Interviewer: A phenylalanine stands out on one helix of the target, a DUF123 domain-containing protein from Chlorobiaceae.

The target sequence is: MSTEQFTIFGSKYRSGSYILLIHLSCTLHLAFGRFQQGKPFTLPEGDYLYIGSALGNNQNGSPLARRLIRHASRSGGKAPHAIQAAMIKLFSEGHFTGNGAIEATDKKLRWHIDYLLDHKEAEIDHVVIIRNPLRVEERLAEFLESLPETALIAPRLGAQDTRNSSHLLRITNRERILELLRQSLPEMVCSG

The starting minibinder, 64 residues long, is: MSPAQRRRHLKALLSLLMALFPGDPEFVDRARRIVEETSVEEAERGIAELLQAVRENAEEERRR

Computed backbone of the complex, before any changes:
Amino acid sequence: MSTEQFTIFGSKYRSGSYILLIHLSCTLHLAFGRFQQGKPFTLPEGDYLYIGSALGNNQNGSPLARRLIRHASRSGGKAPHAIQAAMIKLFSEGHFTGNGAIEATDKKLRWHIDYLLDHKEAEIDHVVIIRNPLRVEERLAEFLESLPETALIAPRLGAQDTRNSSHLLRITNRERILELLRQSLPEMVCSG
Amino acid sequence: MSPAQRRRHLKALLSLLMALFPGDPEFVDRARRIVEETSVEEAERGIAELLQAVRENAEEERRR
């Protein structure tokens, strides 16, 4: 399924991997928590992508839905990302939920990406979702890093493991990235 | 992209496809041979054709 805000591969699983397309409306200066001992970074205005996964309890939980709604939340009672309402609607209607209602909650900043997404000038404006519990986050990140439309910010920025892949990348043409993903990720791979 | 960069891109794609198809050794072996045993131009075309065939088969299955 593809819309202006979502590209979804698969229909069966509540767990999987995802790519956030993020737009910065201005240049930001920030540290990513304790990454590189708090070194500040300058992120120019423009487009970015983040690769992640939510591989929790596929039977009783809502790992993709909970994770993505959390990414679209900001800390300290700040307004959520504009896409969050659409996420809640999509996940309620699309069999992303197991037990319990899906709702937005206040966020405490923990992950590298949280420090970027907490800025009001950073908005998630598209989400690619791969509904498949197989562990592909690192390989997906390596594939995206291999594209000429992506650029490294810092090695391992946004990664959760000790491997040498980077999970937050600057991009120069978001529509081209989406087209390449649709061409490279056949729907059968993600169908249940 | 240079030929070396194109080959690196194909290997990254192969690695991703191998992770997505762990129970389909025929698909994995075919994709691997295309990437590793042909020229970069042939590998690009062969992988594109393989992925297109997968997409067409998935669409046909949905119509049933």

How do they meet?

Designer: That residue, Phe143, touches His9, Ala12, Leu13 and Leu16 on the binder's first helix. The binder's third helix lies along the target from Gln183 to Met188. All structures and binding changes here are computed predictions, not laboratory measurements.

Interviewer: The starting binder is our first parent sequence. Is Ala12Leu+Leu20Val favourable or unfavourable?

Designer: Strongly unfavourable, in the prediction. Ala12 sits against target Phe143, and Leu20 against target Val136 and Val189. The variant has no reliable placement, so crowding at 12 and lost reach at 20 are only possible explanations.

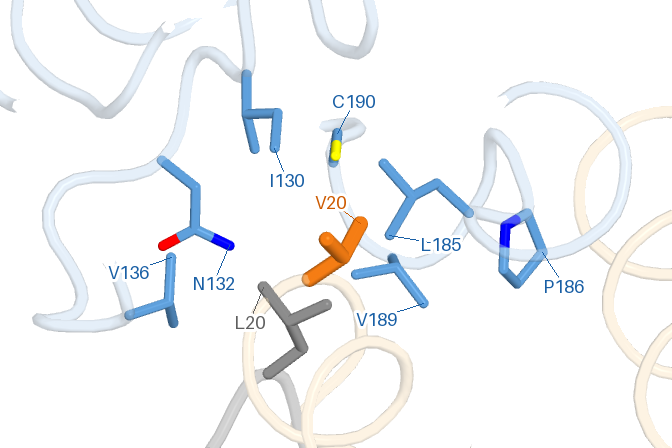
Leu20Val overlaid on the parent pose near target Val136 and Val189, with the old side chain gray, the new one orange and target residues blue. The close-ups each come from a single predicted structure, whose polar contacts are dashed; only those that persist from model to model count as bonds in the text.

Interviewer: Which way does Ala12Val+Leu51Thr shift affinity?

Designer: Sharply downward is the prediction, and the binding geometry is uncertain. Valine adds a branch beside target Phe143, while threonine shortens and makes polar a third-helix side chain that meets target Ser184 and Pro186. Either could be responsible.

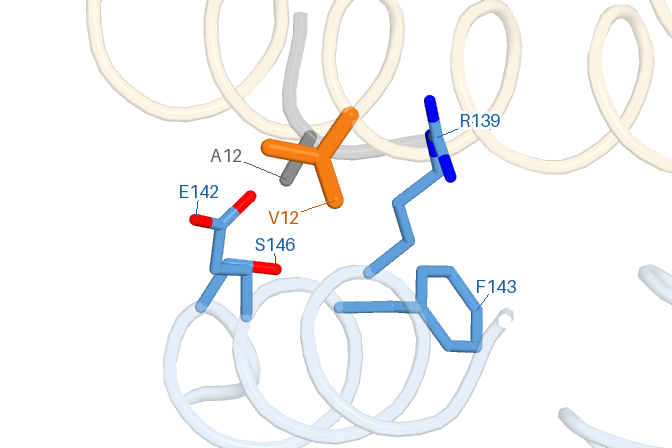
Ala12Val beside target Glu142, Phe143 and Ser146.

Interviewer: True or false: Ala12Leu+Leu13Lys binds less tightly than the parent sequence.

Designer: True, it is predicted to bind far less tightly. Both original residues touch target Phe143. Extra bulk and a charge beside that ring may spoil the fit, but no dependable complex emerges to show it.

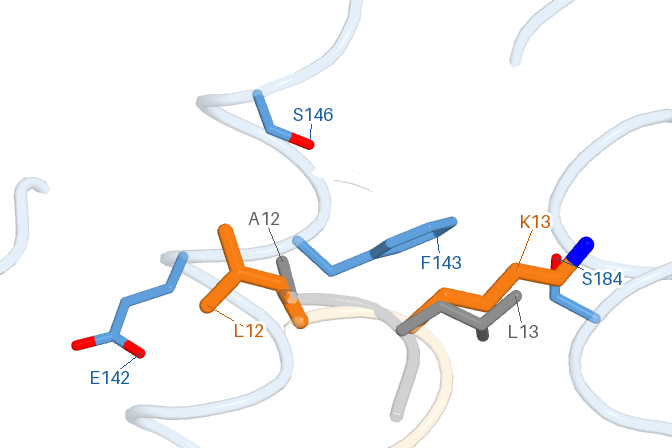
Ala12Leu+Leu13Lys around target Phe143 and Ser184.

Interviewer: Could you say whether Leu16Arg+Phe21Asn is a favourable change?

Designer: It is modelled as very unfavourable, with no settled placement. Leu16 lies against target Arg139, Leu140 and Phe143, and Phe21, in the binder's loop, against target Val189. Both hydrophobic side chains become polar, which plausibly makes them costly to bury.

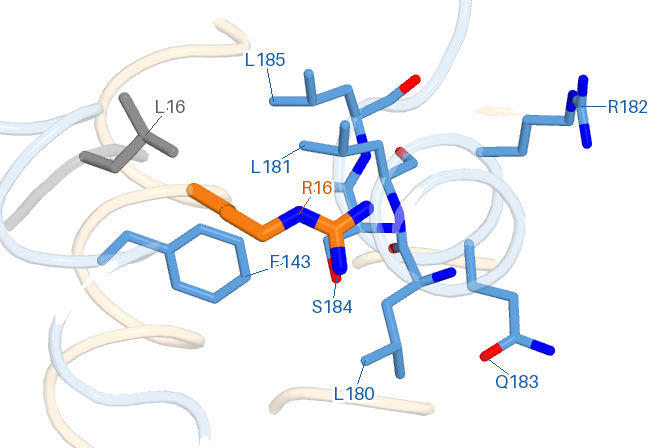
Leu16Arg overlaid on the parent pose near target Phe143 and Leu185.

Interviewer: Suppose the parent sequence acquires His9Val+Leu51Ile. Where does binding move?

Designer: Upward, the prediction says, and this becomes the parent sequence. Val9 gives up histidine's hydrogen bond to target Ser146 and its contact with Phe143, resting against Ser146 and Leu147. Ile51 keeps target Ser184 but leaves Pro186. Elsewhere, binder Leu13 gains target Ser184, while binder Val54 and Ala58 lose target Met188. The helices may seat better, but neither mutation can take sole credit.

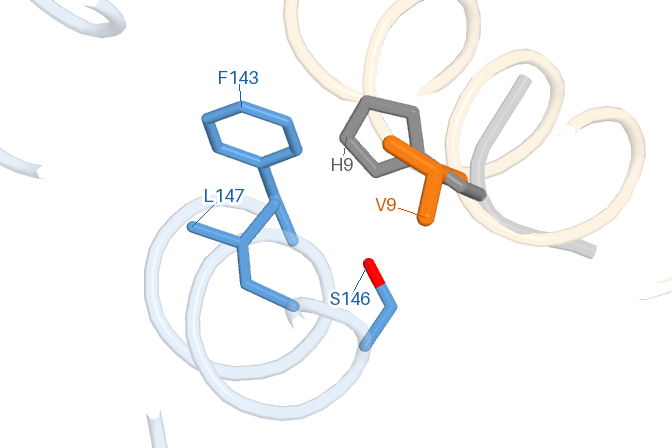
His9Val beside target Phe143, Ser146 and Leu147.

Interviewer: Is Arg55Glu favourable or unfavourable?

Designer: Neither; it is predicted to be neutral and is not kept. This third-helix position loses its hydrogen bond to the backbone of target Gln183 and now touches Glu187 as well as Pro186. Like charges end up close together, so the contacts do not explain the tolerance.

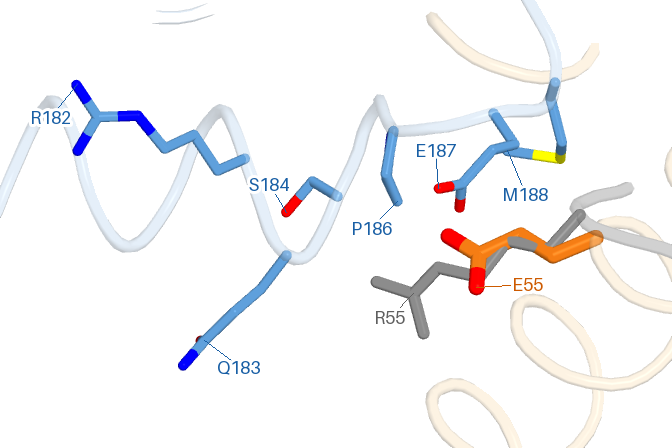
Arg55Glu near target Gln183, Pro186 and Glu187.

Interviewer: In which direction does Ala12Glu+Leu16Lys move affinity?

Designer: Predicted affinity drops steeply, and the binder finds no convincing position. In the parent sequence both residues touch target Phe143, and Leu16 also reaches target Val136, Leu140 and Leu185. That oily patch probably offers charges little compensation for shedding water.

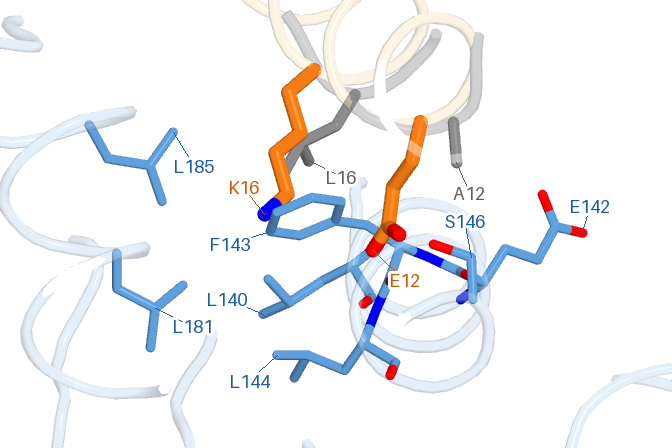
Ala12Glu+Leu16Lys overlaid on the parent pose near target Leu140, Phe143 and Leu185.

Interviewer: True or false: Val9Leu weakens binding.

Designer: True, and by a large predicted margin. Leucine keeps valine's contacts with target Ser146 and Leu147 and adds Phe143, so lost contacts are no explanation. The original histidine also reaches Phe143, which suggests that a shorter side chain lets this end of the helix sit better.

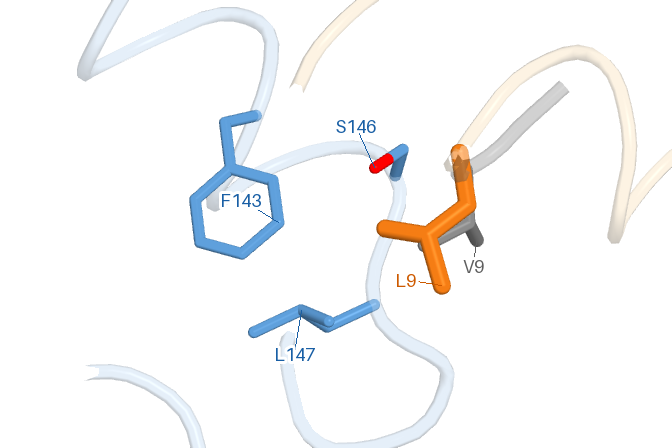
Val9Leu beside target Phe143, Ser146 and Leu147.

Interviewer: Would you call Leu16Gln a favourable change?

Designer: No, it is computed to be highly unfavourable, with no trustworthy bound arrangement. This design isolates position 16. Glutamine is close to leucine in size, so the likely problem is a polar amide amid target Val136, Leu140, Phe143 and Leu185.

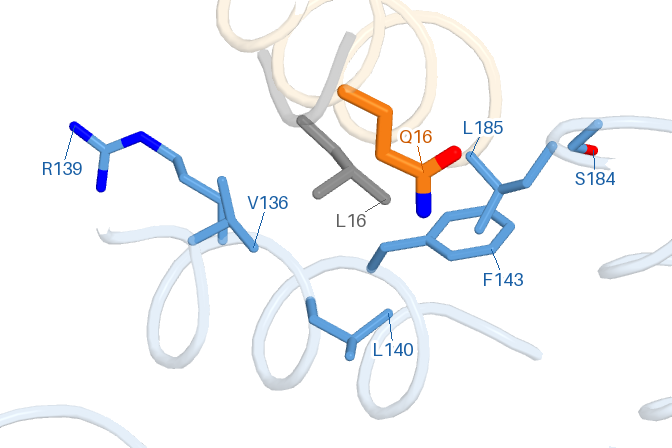
Leu16Gln overlaid on the parent pose among target Val136, Leu140, Phe143 and Leu185.

Interviewer: If the parent sequence takes on Ala19Arg, where does binding go?

Designer: Downward, in the prediction. Ala19, late in the first helix, only grazes target Leu134, Val136 and Arg139. Arginine adds a hydrogen bond to the backbone of target Arg135 but brings positive charge near Arg139, and binder Pro22 loses target Leu134. Those costs may outweigh the bond.

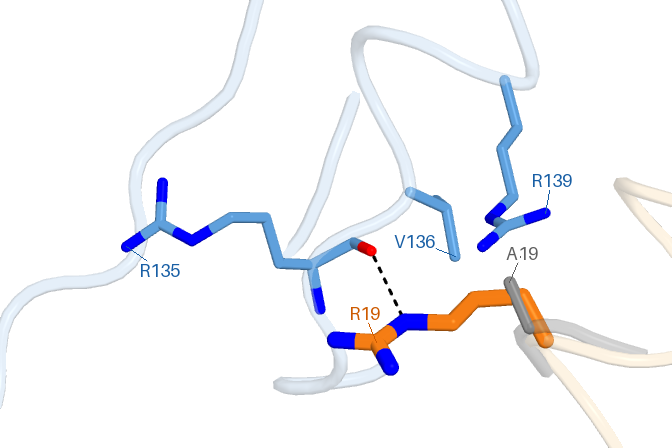
Ala19Arg near target Arg135, Val136 and Arg139.

Interviewer: Is Val54Gln favourable or unfavourable for binding?

Designer: Favourable, as modelled, and it joins the parent sequence. Val54, on the third helix, has no consistent contact with the target, whereas glutamine reaches target Pro186. Its greater length probably closes a gap.

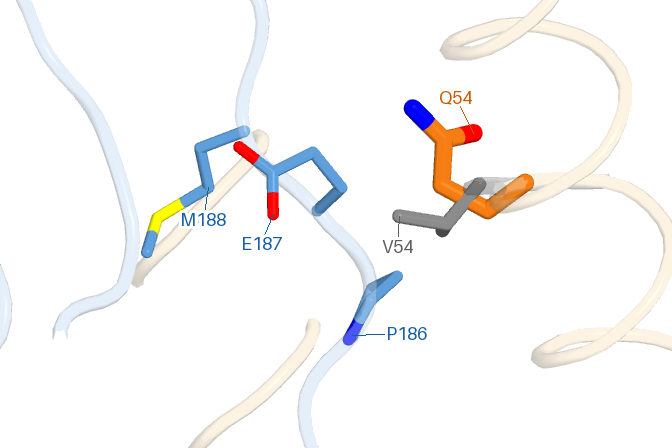
Val54Gln beside target Pro186, Glu187 and Met188.

Interviewer: Predict how Leu13Lys+Leu16Val shifts affinity.

Designer: It is expected to fall a long way. Lys13 still touches target Phe143 and Ser184, though it now carries a charge. Val16 keeps target Arg139 and Leu140 but loses Val136 and Phe143. Hydrophobicity without reach may be insufficient at 16, although the lysine could share the blame.

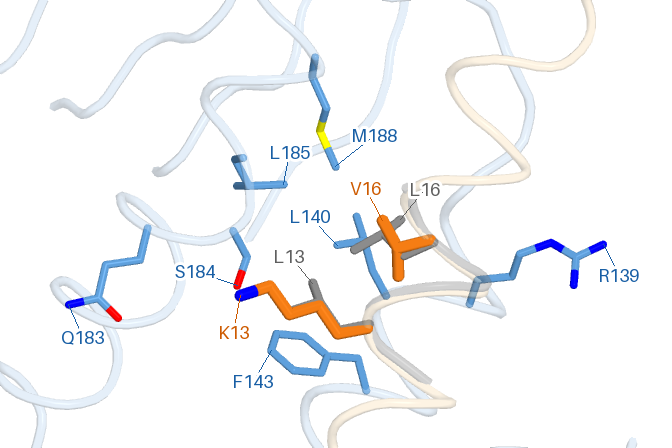
Leu13Lys+Leu16Val near target Arg139, Leu140, Phe143 and Ser184.

Interviewer: True or false: Ala19Gly+Phe21Met binds less tightly than the parent sequence.

Designer: False; predicted binding is roughly equal, and the parent sequence stays. Gly19 only brushes target Arg139, and Met21 keeps target Pro186 but loses Met188. Binder Ser15 gains a backbone hydrogen bond to target Arg139, and binder Leu16 gains target Leu185, perhaps balancing the losses.

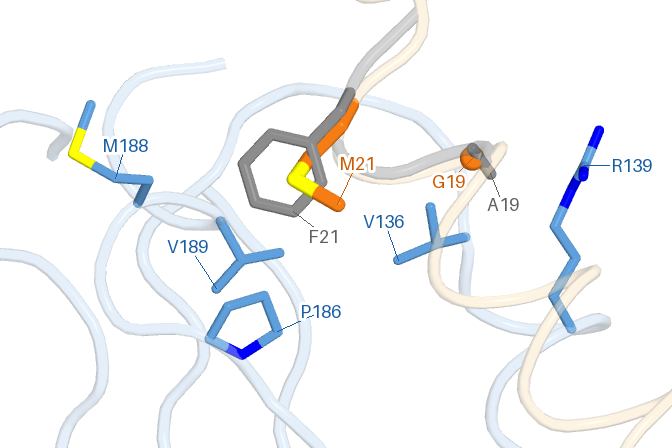
Ala19Gly+Phe21Met near target Arg139, Pro186 and Met188.

Interviewer: Could you say whether Met18Glu+Phe21Met is favourable?

Designer: Yes, it is predicted to be, and both mutations are carried forward. First-helix position 18 makes no lasting target contact before or after, and Met21 again touches target Pro186. Binder Gln54 gains a hydrogen bond to the backbone of target Glu187, binder Leu20 gains target Pro186, and target Val136 trades binder Leu16 for Ala19. The benefit may be indirect, and neither mutation is tested alone.

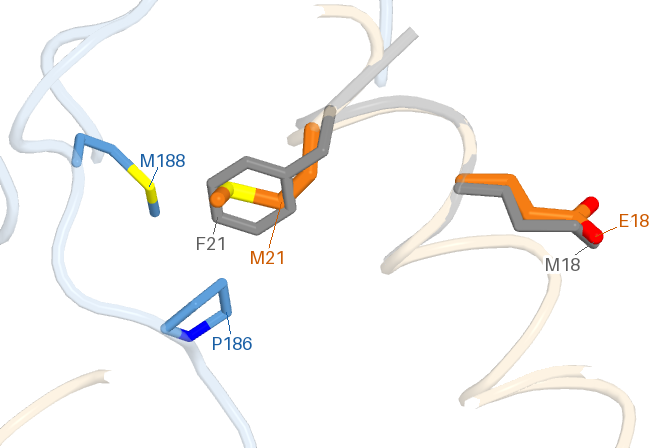
Met18Glu+Phe21Met with target Pro186 and Met188.

Interviewer: Suppose Leu20Met is added. Which way does binding move?

Designer: Probably nowhere; the prediction stays about flat, so leucine remains. Methionine preserves the contacts with target Val136, Pro186 and Met188 and adds Leu185. A flexible hydrophobic chain of similar size seems to do the same job.

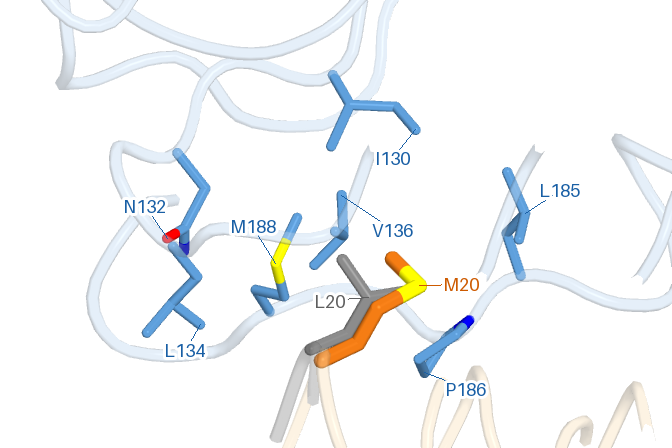
Leu20Met among target Val136, Leu185, Pro186 and Met188.

Interviewer: Is Leu20Tyr+Ile51Ala favourable or unfavourable?

Designer: Very unfavourable in the prediction, which cannot place the binder reliably. Tyrosine may be too bulky or polar between target Val136, Pro186 and Met188, while alanine removes most of the side chain that meets target Ser184. The effects cannot be separated.

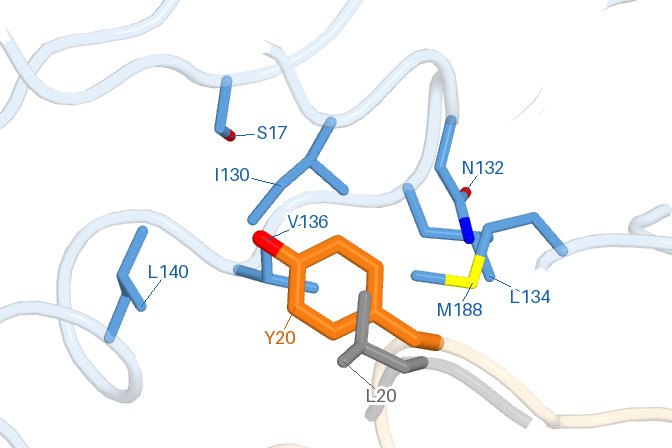
Leu20Tyr overlaid on the parent pose near target Leu134, Val136 and Met188.

Interviewer: Which way does Ser15Tyr+Arg55Lys shift affinity?

Designer: Neither way; expected affinity is about unchanged, and the pair is not kept. Ser15 hydrogen-bonds to target Arg139, whereas Tyr15 lies against it and bonds through the backbone. Lys55 retains arginine's bond to the backbone of target Arg182, loses those to Gln183 and Leu185, and touches Pro186. New packing may offset the lost bonds.

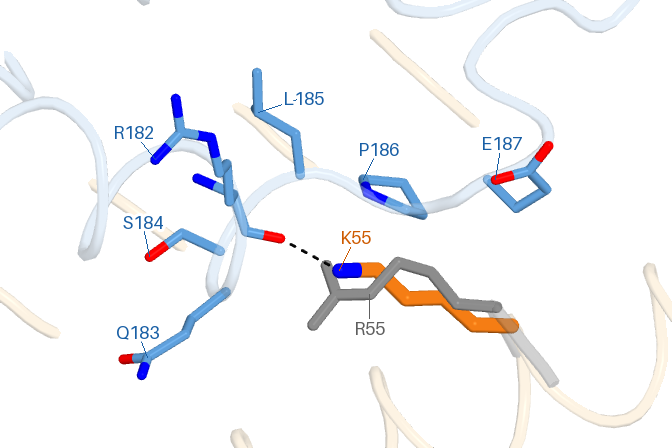
Arg55Lys near target Arg182, Gln183, Leu185 and Pro186.

Interviewer: Which design is best overall?

Designer: The one carrying His9Val+Met18Glu+Phe21Met+Leu51Ile+Val54Gln. It is predicted to bind far better than the starting binder, with a confidently modelled interface.

Its sequence is: MSPAQRRRVLKALLSLLEALMPGDPEFVDRARRIVEETSVEEAERGIAELIQAQRENAEEERRR

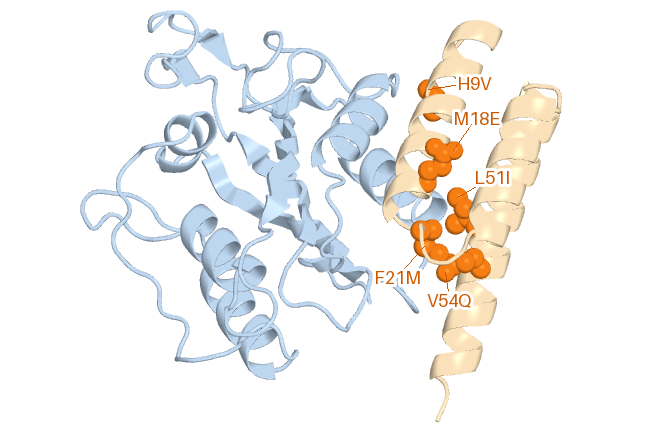
The whole final complex, with the target pale blue, the binder pale orange and side chains that differ from the start as orange spheres.

Interviewer: What does this target want from a binder?

Designer: The predictions favour a hydrophobic first-helix face over target Phe143 and its neighbours. The clearest preferences on the binder are leucine at 16 and compact valine at 9. Position 20 takes leucine or methionine. Small Ala12 and nonpolar Leu13 look worth keeping, though that evidence comes only from paired mutations.

Along the target's stretch from Arg182 to Glu187, they favour a binder with glutamine at 54, together with Ile51 and Met21, each of which arrives with a partner mutation. Binder positions 15 and 55 accept the substitutions tried, despite their hydrogen bonds.

They argue against polar or charged side chains at 16, leucine at 9, and arginine at 19 beside target Arg139. Less certainly, they also discourage enlarging 12, putting a charge at 13, using valine or tyrosine at 20, and shrinking 16 or 51.